# Nanobody substitutions against a BrnT family toxin

The target is a bacterial BrnT family toxin.

Target sequence: MFEWDENKASLNLKKHGISFEKTQSCFSDPGIVMGHDLSHSGNEDRYIGIAKSEAGRILTFIFTIRRARNGKETFRIISSRQASSKERKAYPR

Starting nanobody, numbered sequentially: QVQLQESGGGLVQAGGSLTLSCAVSGLSVSYLVVGWFRQAPGKEREFVAAISNIVDSTYYTDSVKGRFTISRDNAKNTVFLQMNSLKPEDTAVYYCAASEWYSVLGVRREDSYDYWGQGTQVTVSS

Here is the predicted structure of the unmutated complex.
Amino acid sequence: MFEWDENKASLNLKKHGISFEKTQSCFSDPGIVMGHDLSHSGNEDRYIGIAKSEAGRILTFIFTIRRARNGKETFRIISSRQASSKERKAYPR
Amino acid sequence: QVQLQESGGGLVQAGGSLTLSCAVSGLSVSYLVVGWFRQAPGKEREFVAAISNIVDSTYYTDSVKGRFTISRDNAKNTVFLQMNSLKPEDTAVYYCAASEWYSVLGVRREDSYDYWGQGTQVTVSS
Repeated sequence: MFEWDENKASLNLKKHGISFEKTQSCFSDPGIVMGHDLSHSGNEDRYIGIAKSEAGRILTFIFTIRRARNGKETFRIISSRQASSKERKAYPR
Repeated sequence: QVQLQESGGGLVQAGGSLTLSCAVSGLSVSYLVVGWFRQAPGKEREFVAAISNIVDSTYYTDSVKGRFTISRDNAKNTVFLQMNSLKPEDTAVYYCAASEWYSVLGVRREDSYDYWGQGTQVTVSS
């Protein structure tokens, strides 16, 4: 399951040219890697994902994971952009 | 710097149980993917089990599934491998490994792990 703030999605598309729908496709990439966003100190853990979108570009995106009481997980997309050269090195070949 | 120290190895009779510990320092274990690998004499190091906090997943190689349980205790900053119904084939040096990156394809591969302990010997006698 996926969710996001539509205003943030619109701003991200304007700023980076990347839709959150395209970013959602990254979670279907078997090569996806994820780590903790240690620069964030809020009450909810944030994660960094690096993966290939359906369009073939490697994206770096920020997300959180929300868990329902039935154990189902929802990924909340916060931001997304094209991966830097350094970030692409974390992605498997 | 992230450091890993294994403990709990030893000699045990076939059918017995043993608990391995991987104490982590330098970073909270909740930020890591932690795996166990083992190497029997004359063999390649092989994947045993792993645990991830990011998607709340555990992984096991087929030969240990149902017998071994990996778990995490954040307060102790420690990962455990509970090994039950031990067989002579489980005899090996067991290594704890960690990565800051979770990957579905990479969780079973030793080259996905950047931090390694020194190993603890497990010997299962018949």

All structures and binding changes here are computed predictions, not measurements.

## CDR3 and CDR1 near target Ile32 and His36

Problem: What does p.Val33Thr + p.Val104Pro do to predicted binding? Binder Val33 has no steady contact, and Val104 grazes target Ile32.

Solution: It enhances predicted binding and becomes the best design so far. Pro104 packs against target Ile32 and may stiffen CDR3. Thr33 makes no steady contact, though it could contribute indirectly.

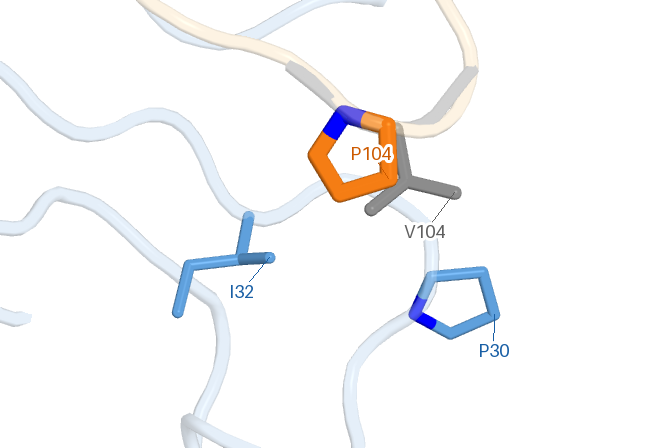
Position 104 in p.Val104Pro beside target Pro30 and Ile32, with the old side chain gray, the new orange and target residues blue. These views use one predicted model apiece and draw its polar contacts as dashes; the text follows the consensus of the predictions, so the two can differ.

Problem: Should p.Tyr31His + p.Asn53Tyr be considered a gain-of-binding variant? Binder Tyr31 rests on target His36 and Leu38, and Asn53 has a backbone hydrogen bond with His36.

Solution: No, it is predicted to lose binding and is dropped. Tyr53 hydrogen-bonds to the target's His36 backbone, but the smaller His31 misses Leu38, a possible cause.

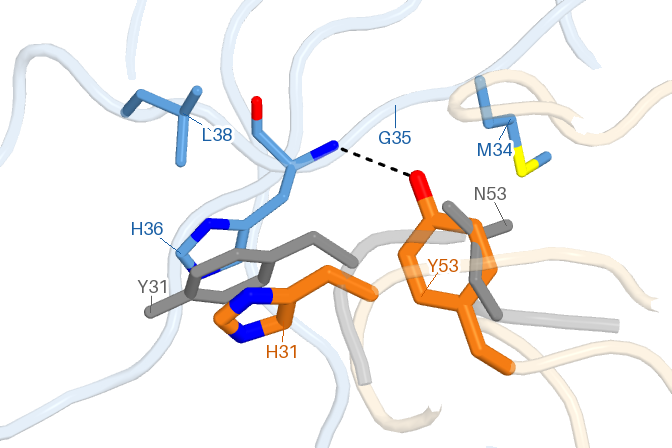
Substitutions p.Asn53Tyr and p.Tyr31His beside target Met34, Gly35, His36 and Leu38.

## The CDR2 side

Problem: Is p.Ile54Phe + p.Leu105Ser an upgrade? Binder Ile54 lies against target Met34, Gly35, His36 and Tyr47, and Leu105 against Pro30.

Solution: No, more of a predicted sidegrade, and it is not kept. Phe54 trades target Gly35 and His36 for Ile65, while binder Asn53 picks up packing on His36. Ser105 only brushes target Pro30 and Gly31. Gains and losses may cancel.

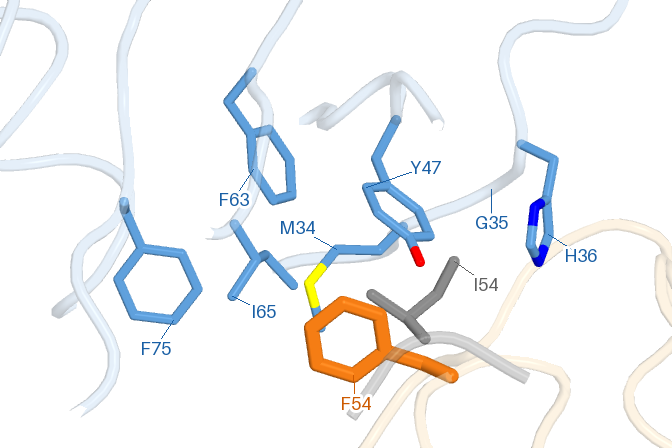
Substitution p.Ile54Phe among target Met34, Gly35, His36, Tyr47, Phe63, Ile65 and Phe75.

Problem: How does p.Asp56Gly + p.Val107Ile affect predicted binding? Binder Asp56 forms a salt bridge with target Arg67, and Val107 has no steady contact.

Solution: It enhances predicted binding, and both substitutions carry forward. Neither new residue contacts the target steadily. Binder Asn53 gains packing on target His36, while Tyr102 loses packing on Met34. The salt bridge appears dispensable, but the contacts do not clearly explain the gain.

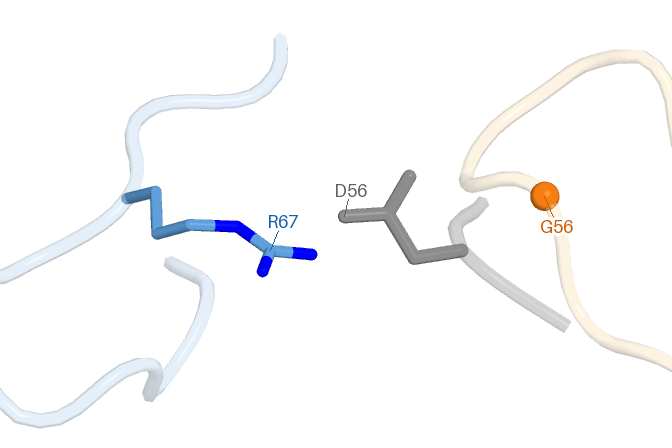
Substitution p.Asp56Gly beside target Arg67.

## The aromatic residues and their neighbors

Problem: Is p.Trp101Val + p.Pro104Phe a gain-of-binding variant? Binder Trp101 covers target Val33, Met34, Gly35, Ile48, Ile50 and Ala90, and Pro104 sits on Ile32.

Solution: No, it loses predicted binding and is discarded. Val101 retains only target Val33. Phe104 packs on target Pro30 and forms a backbone hydrogen bond with Ile32, while binder Val55 and Tyr102 gain packing on Ile65 and Met34, respectively. These additions probably cannot replace tryptophan's broad hydrophobic surface.

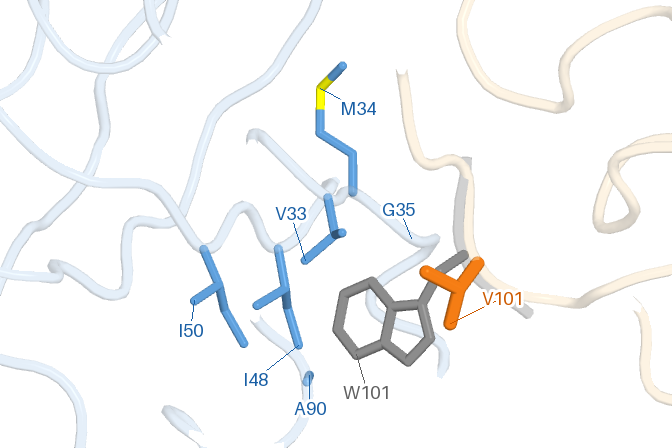
Substitution p.Trp101Val against target Val33, Met34, Gly35, Ile48, Ile50 and Ala90.

Problem: Is p.Tyr31Ser + p.Val55Ala an upgrade? Binder Tyr31 packs on target His36 and Leu38, and Val55 skims Ile65, Arg67 and Glu73.

Solution: No, a predicted downgrade, so it is dropped. Ser31 misses target Leu38, as histidine did, and Ala55 no longer reaches Arg67. Binder Tyr102 regains packing on target Met34, but the shorter side chains probably give up more.

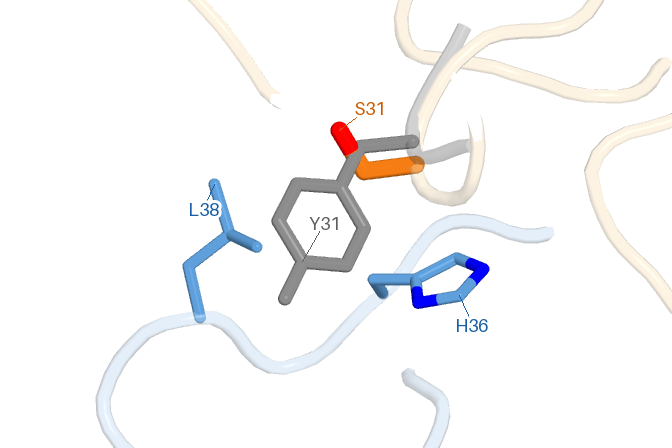
Substitution p.Tyr31Ser beside target His36 and Leu38.

Problem: What does p.Leu27Pro + p.Ser30Arg + p.Tyr102Asn do to predicted binding? Binder Leu27 grazes target Leu38, while Ser30 and Tyr102 have backbone hydrogen bonds with His36 and Met34, respectively.

Solution: It greatly impairs predicted binding and is rejected. Pro27 has no steady contact, Arg30 exchanges the bond to target His36 for a salt bridge with Asp45, and Asn102 keeps the Met34 bond. Any of these substitutions could be responsible.

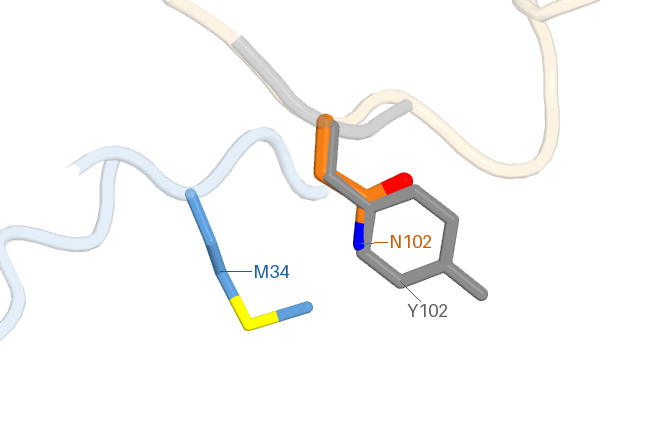
Substitution p.Tyr102Asn beside target Met34.

Problem: Should p.Thr33Asn + p.Tyr102Phe count as a gain-of-binding variant? Binder Thr33 has no steady contact, and Tyr102 bonds backbone to backbone with target Met34.

Solution: No, it shows a large predicted loss and is dropped. Both positions keep their previous contact pattern, which leaves the loss unexplained. The tyrosine hydroxyl or Thr33 may help shape the binder's loops.

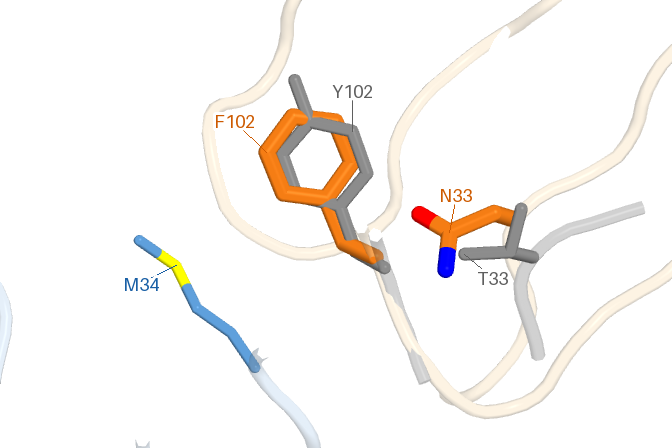
Substitutions p.Tyr102Phe and p.Thr33Asn with target Met34.

Problem: Is p.Tyr102Asn + p.Pro104Ile + p.Leu105Glu an upgrade? Binder Tyr102 hydrogen-bonds to target Met34, Pro104 rests on Ile32, and Leu105 lies on Pro30 and Gly31.

Solution: No, a steep predicted downgrade, and it is not kept. Asn102 and Glu105 preserve those contacts, but Ile104 only brushes target Pro30 and Ile32. Looser packing, a charge on a nonpolar patch and the missing tyrosine may all contribute.

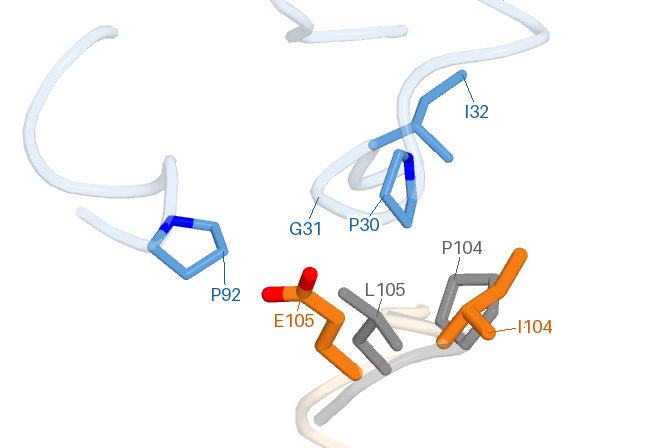
Substitutions p.Leu105Glu and p.Pro104Ile near target Pro30, Gly31, Ile32 and Pro92.

## The edges of the interface

Problem: How does p.Ser52Asn + p.Gly106Arg + p.Glu110Asp change predicted binding? None of these binder positions contacts the target steadily.

Solution: It enhances predicted binding and becomes the best design so far. Arg106 packs on target Pro92, plausibly through its long aliphatic stem, though binder Ile54 loses target Gly35. Asn52 and Asp110 make no steady contact, but may share the credit.

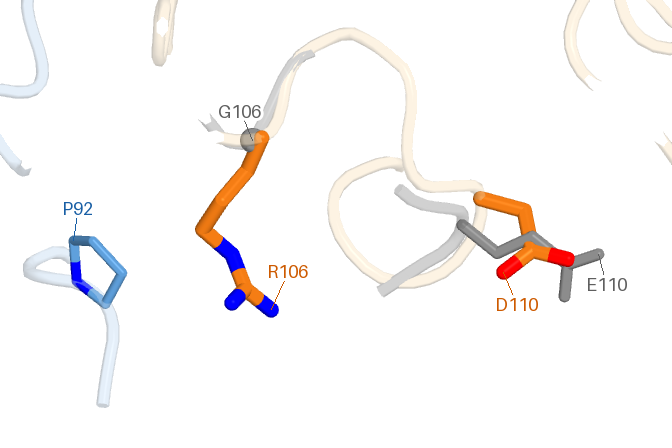
Substitutions p.Gly106Arg and p.Glu110Asp with target Pro92.

Problem: Is p.Asn52Ser + p.Pro104Val a gain-of-binding variant? Binder Asn52 has no steady contact, and Pro104 packs on target Ile32.

Solution: No, it loses predicted binding, so both reversions are dropped. Ser52 makes no steady contact and Val104 merely grazes target Ile32, consistent with proline fitting better there.

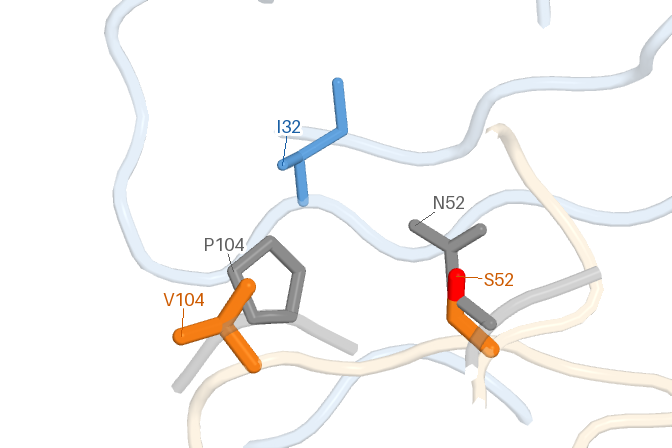
Substitutions p.Pro104Val and p.Asn52Ser with target Ile32.

## CDR3 along target Ile32 to Gly35 and nearby sites

Problem: Is p.Ser30Leu + p.Trp101Ser an upgrade? Binder Ser30 has a backbone hydrogen bond with target His36, and Trp101 spans the hydrophobic patch around Val33 and Ile48.

Solution: No, a large predicted downgrade, and it is discarded. Leu30 keeps the bond, and binder Tyr102 gains packing on target Met34. Ser101 only skims target Val33, Met34 and Gly35, so the uncovered patch is the likely cause.

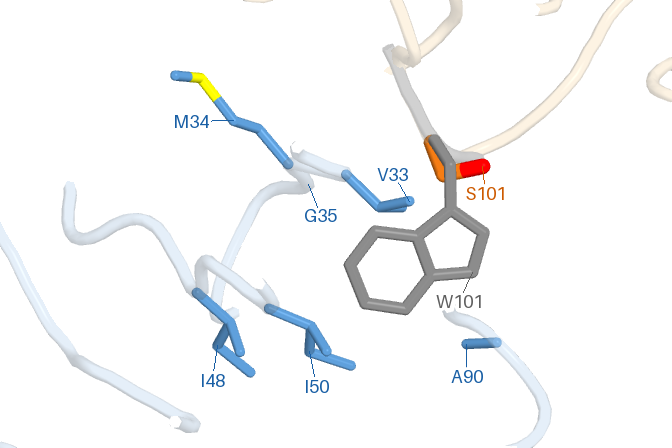
Substitution p.Trp101Ser against target Val33, Met34, Gly35, Ile48, Ile50 and Ala90.

Problem: What does p.Tyr31Leu + p.Tyr102Ser do to predicted binding? Binder Tyr31 contacts target His36 and Leu38, and Tyr102 bonds to the Met34 backbone.

Solution: It sharply impairs predicted binding and is rejected. Leu31 and Ser102 preserve these contacts, and binder Ile54 regains target Gly35. Contacts do not explain the loss, though replacing Tyr102 again accompanies a large one.

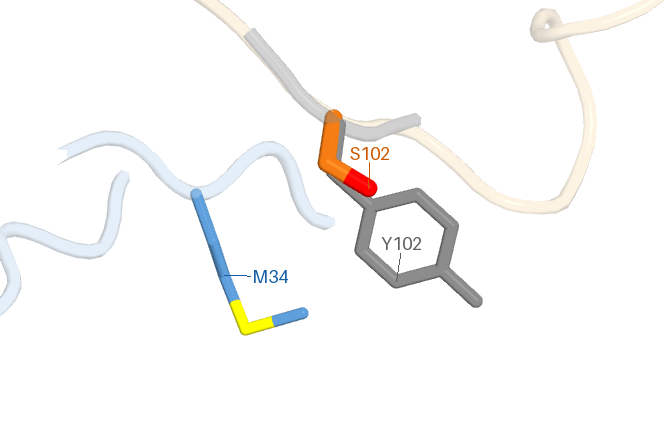
Substitution p.Tyr102Ser beside target Met34.

Problem: Should p.Thr33Val + p.Arg106Gly be considered a gain-of-binding variant? Binder Thr33 has no steady contact, and Arg106 lies on target Pro92.

Solution: No, it is predicted to lose binding and is dropped. Neither new residue contacts the target steadily, although binder Ile54 recovers target Gly35. Losing Pro92 is a plausible cause, but an effect of binder Val33 cannot be excluded.

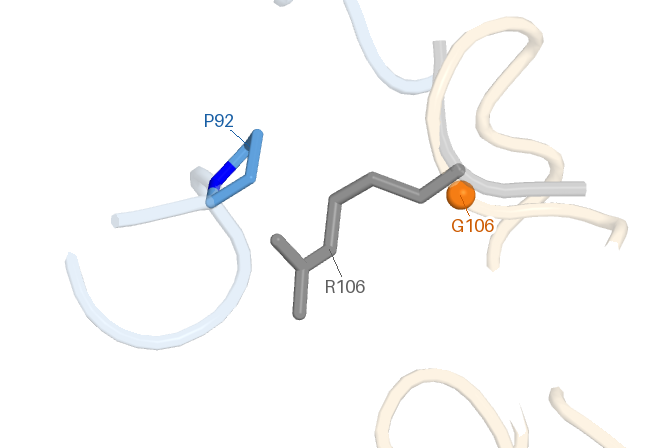
Substitution p.Arg106Gly beside target Pro92.

Problem: Is p.Val55Gly + p.Pro104Gly an upgrade? Binder Val55 brushes target Ile65, Arg67 and Glu73, and Pro104 rests on Ile32.

Solution: No, a predicted downgrade, and it is not kept. Gly55 has no steady contact and Gly104 only grazes target Ile32, though binder Ile54 regains Gly35. The glycines remove packing and may loosen both loops.

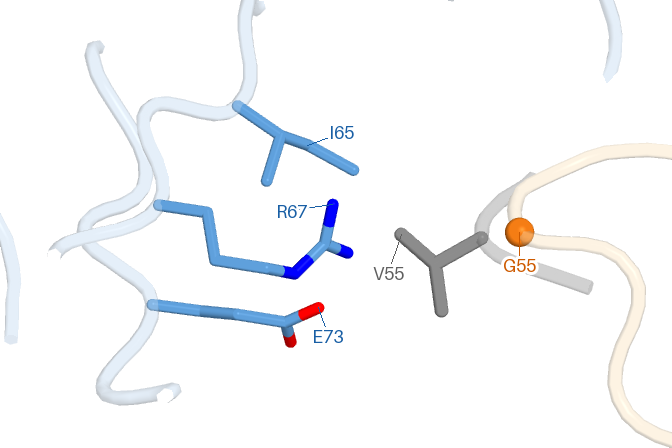
Substitution p.Val55Gly near target Ile65, Arg67 and Glu73.

Problem: How does p.Tyr102Ser + p.Ser103Arg affect predicted binding? Binder Tyr102 bonds to the target's Met34 backbone, and Ser103 lightly touches target Ile32 and Val33.

Solution: It greatly impairs predicted binding and is discarded. Ser102 keeps its bond, while Arg103 packs on target Val33 and hydrogen-bonds to the Ala90 backbone. The binder also shifts on the target, perhaps from the added bulk or the missing tyrosine.

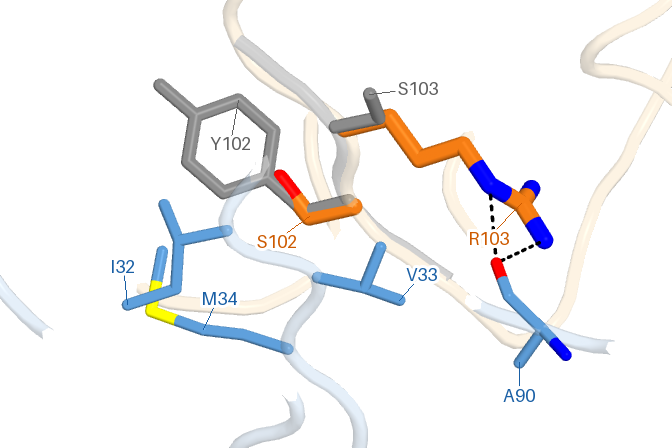
Substitutions p.Tyr102Ser and p.Ser103Arg near target Ile32, Val33, Met34 and Ala90.

## What this target wants

The best design carries p.Val33Thr + p.Ser52Asn + p.Asp56Gly + p.Val104Pro + p.Gly106Arg + p.Val107Ile + p.Glu110Asp. It is predicted to bind far better than the starting nanobody, with a confidently modelled interface.

Final sequence: QVQLQESGGGLVQAGGSLTLSCAVSGLSVSYLTVGWFRQAPGKEREFVAAINNIVGSTYYTDSVKGRFTISRDNAKNTVFLQMNSLKPEDTAVYYCAASEWYSPLRIRRDDSYDYWGQGTQVTVSS

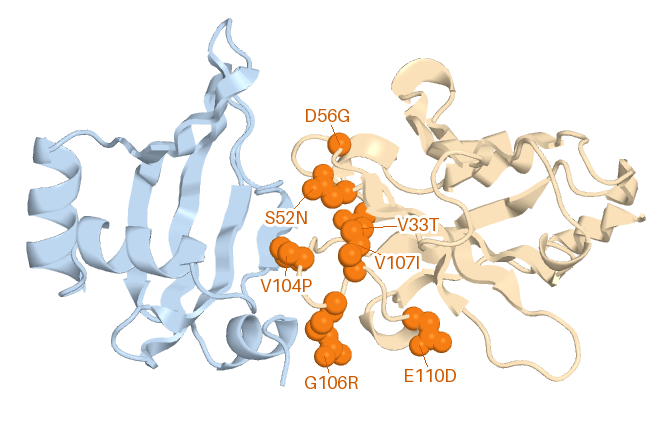
The final complex, with the target pale blue, the binder pale orange and side chains that differ from the start as orange spheres.

Every trial combines substitutions, so single-position preferences are inferences. The predictions favor a large aromatic, Trp101, over the target's hydrophobic patch at Val33, Ile48 and Ile50. They also favor Tyr102: every variant replacing it fares far worse, even though the backbone bond to target Met34 survives.

Around this core, they favor compact, rigid Pro104 on target Ile32, nonpolar Leu105 on Pro30 and long Arg106 reaching Pro92. Binder Tyr31 supplies the bulk to span target His36 and Leu38, Ser30 and Asn53 hydrogen-bond with His36, and hydrophobic Ile54 meets Met34 and Tyr47.

The predictions argue against shrinking binder positions 31, 55 or 101, replacing Tyr102 or Pro104, and counting on a new salt bridge or hydrogen bond to make up for such changes.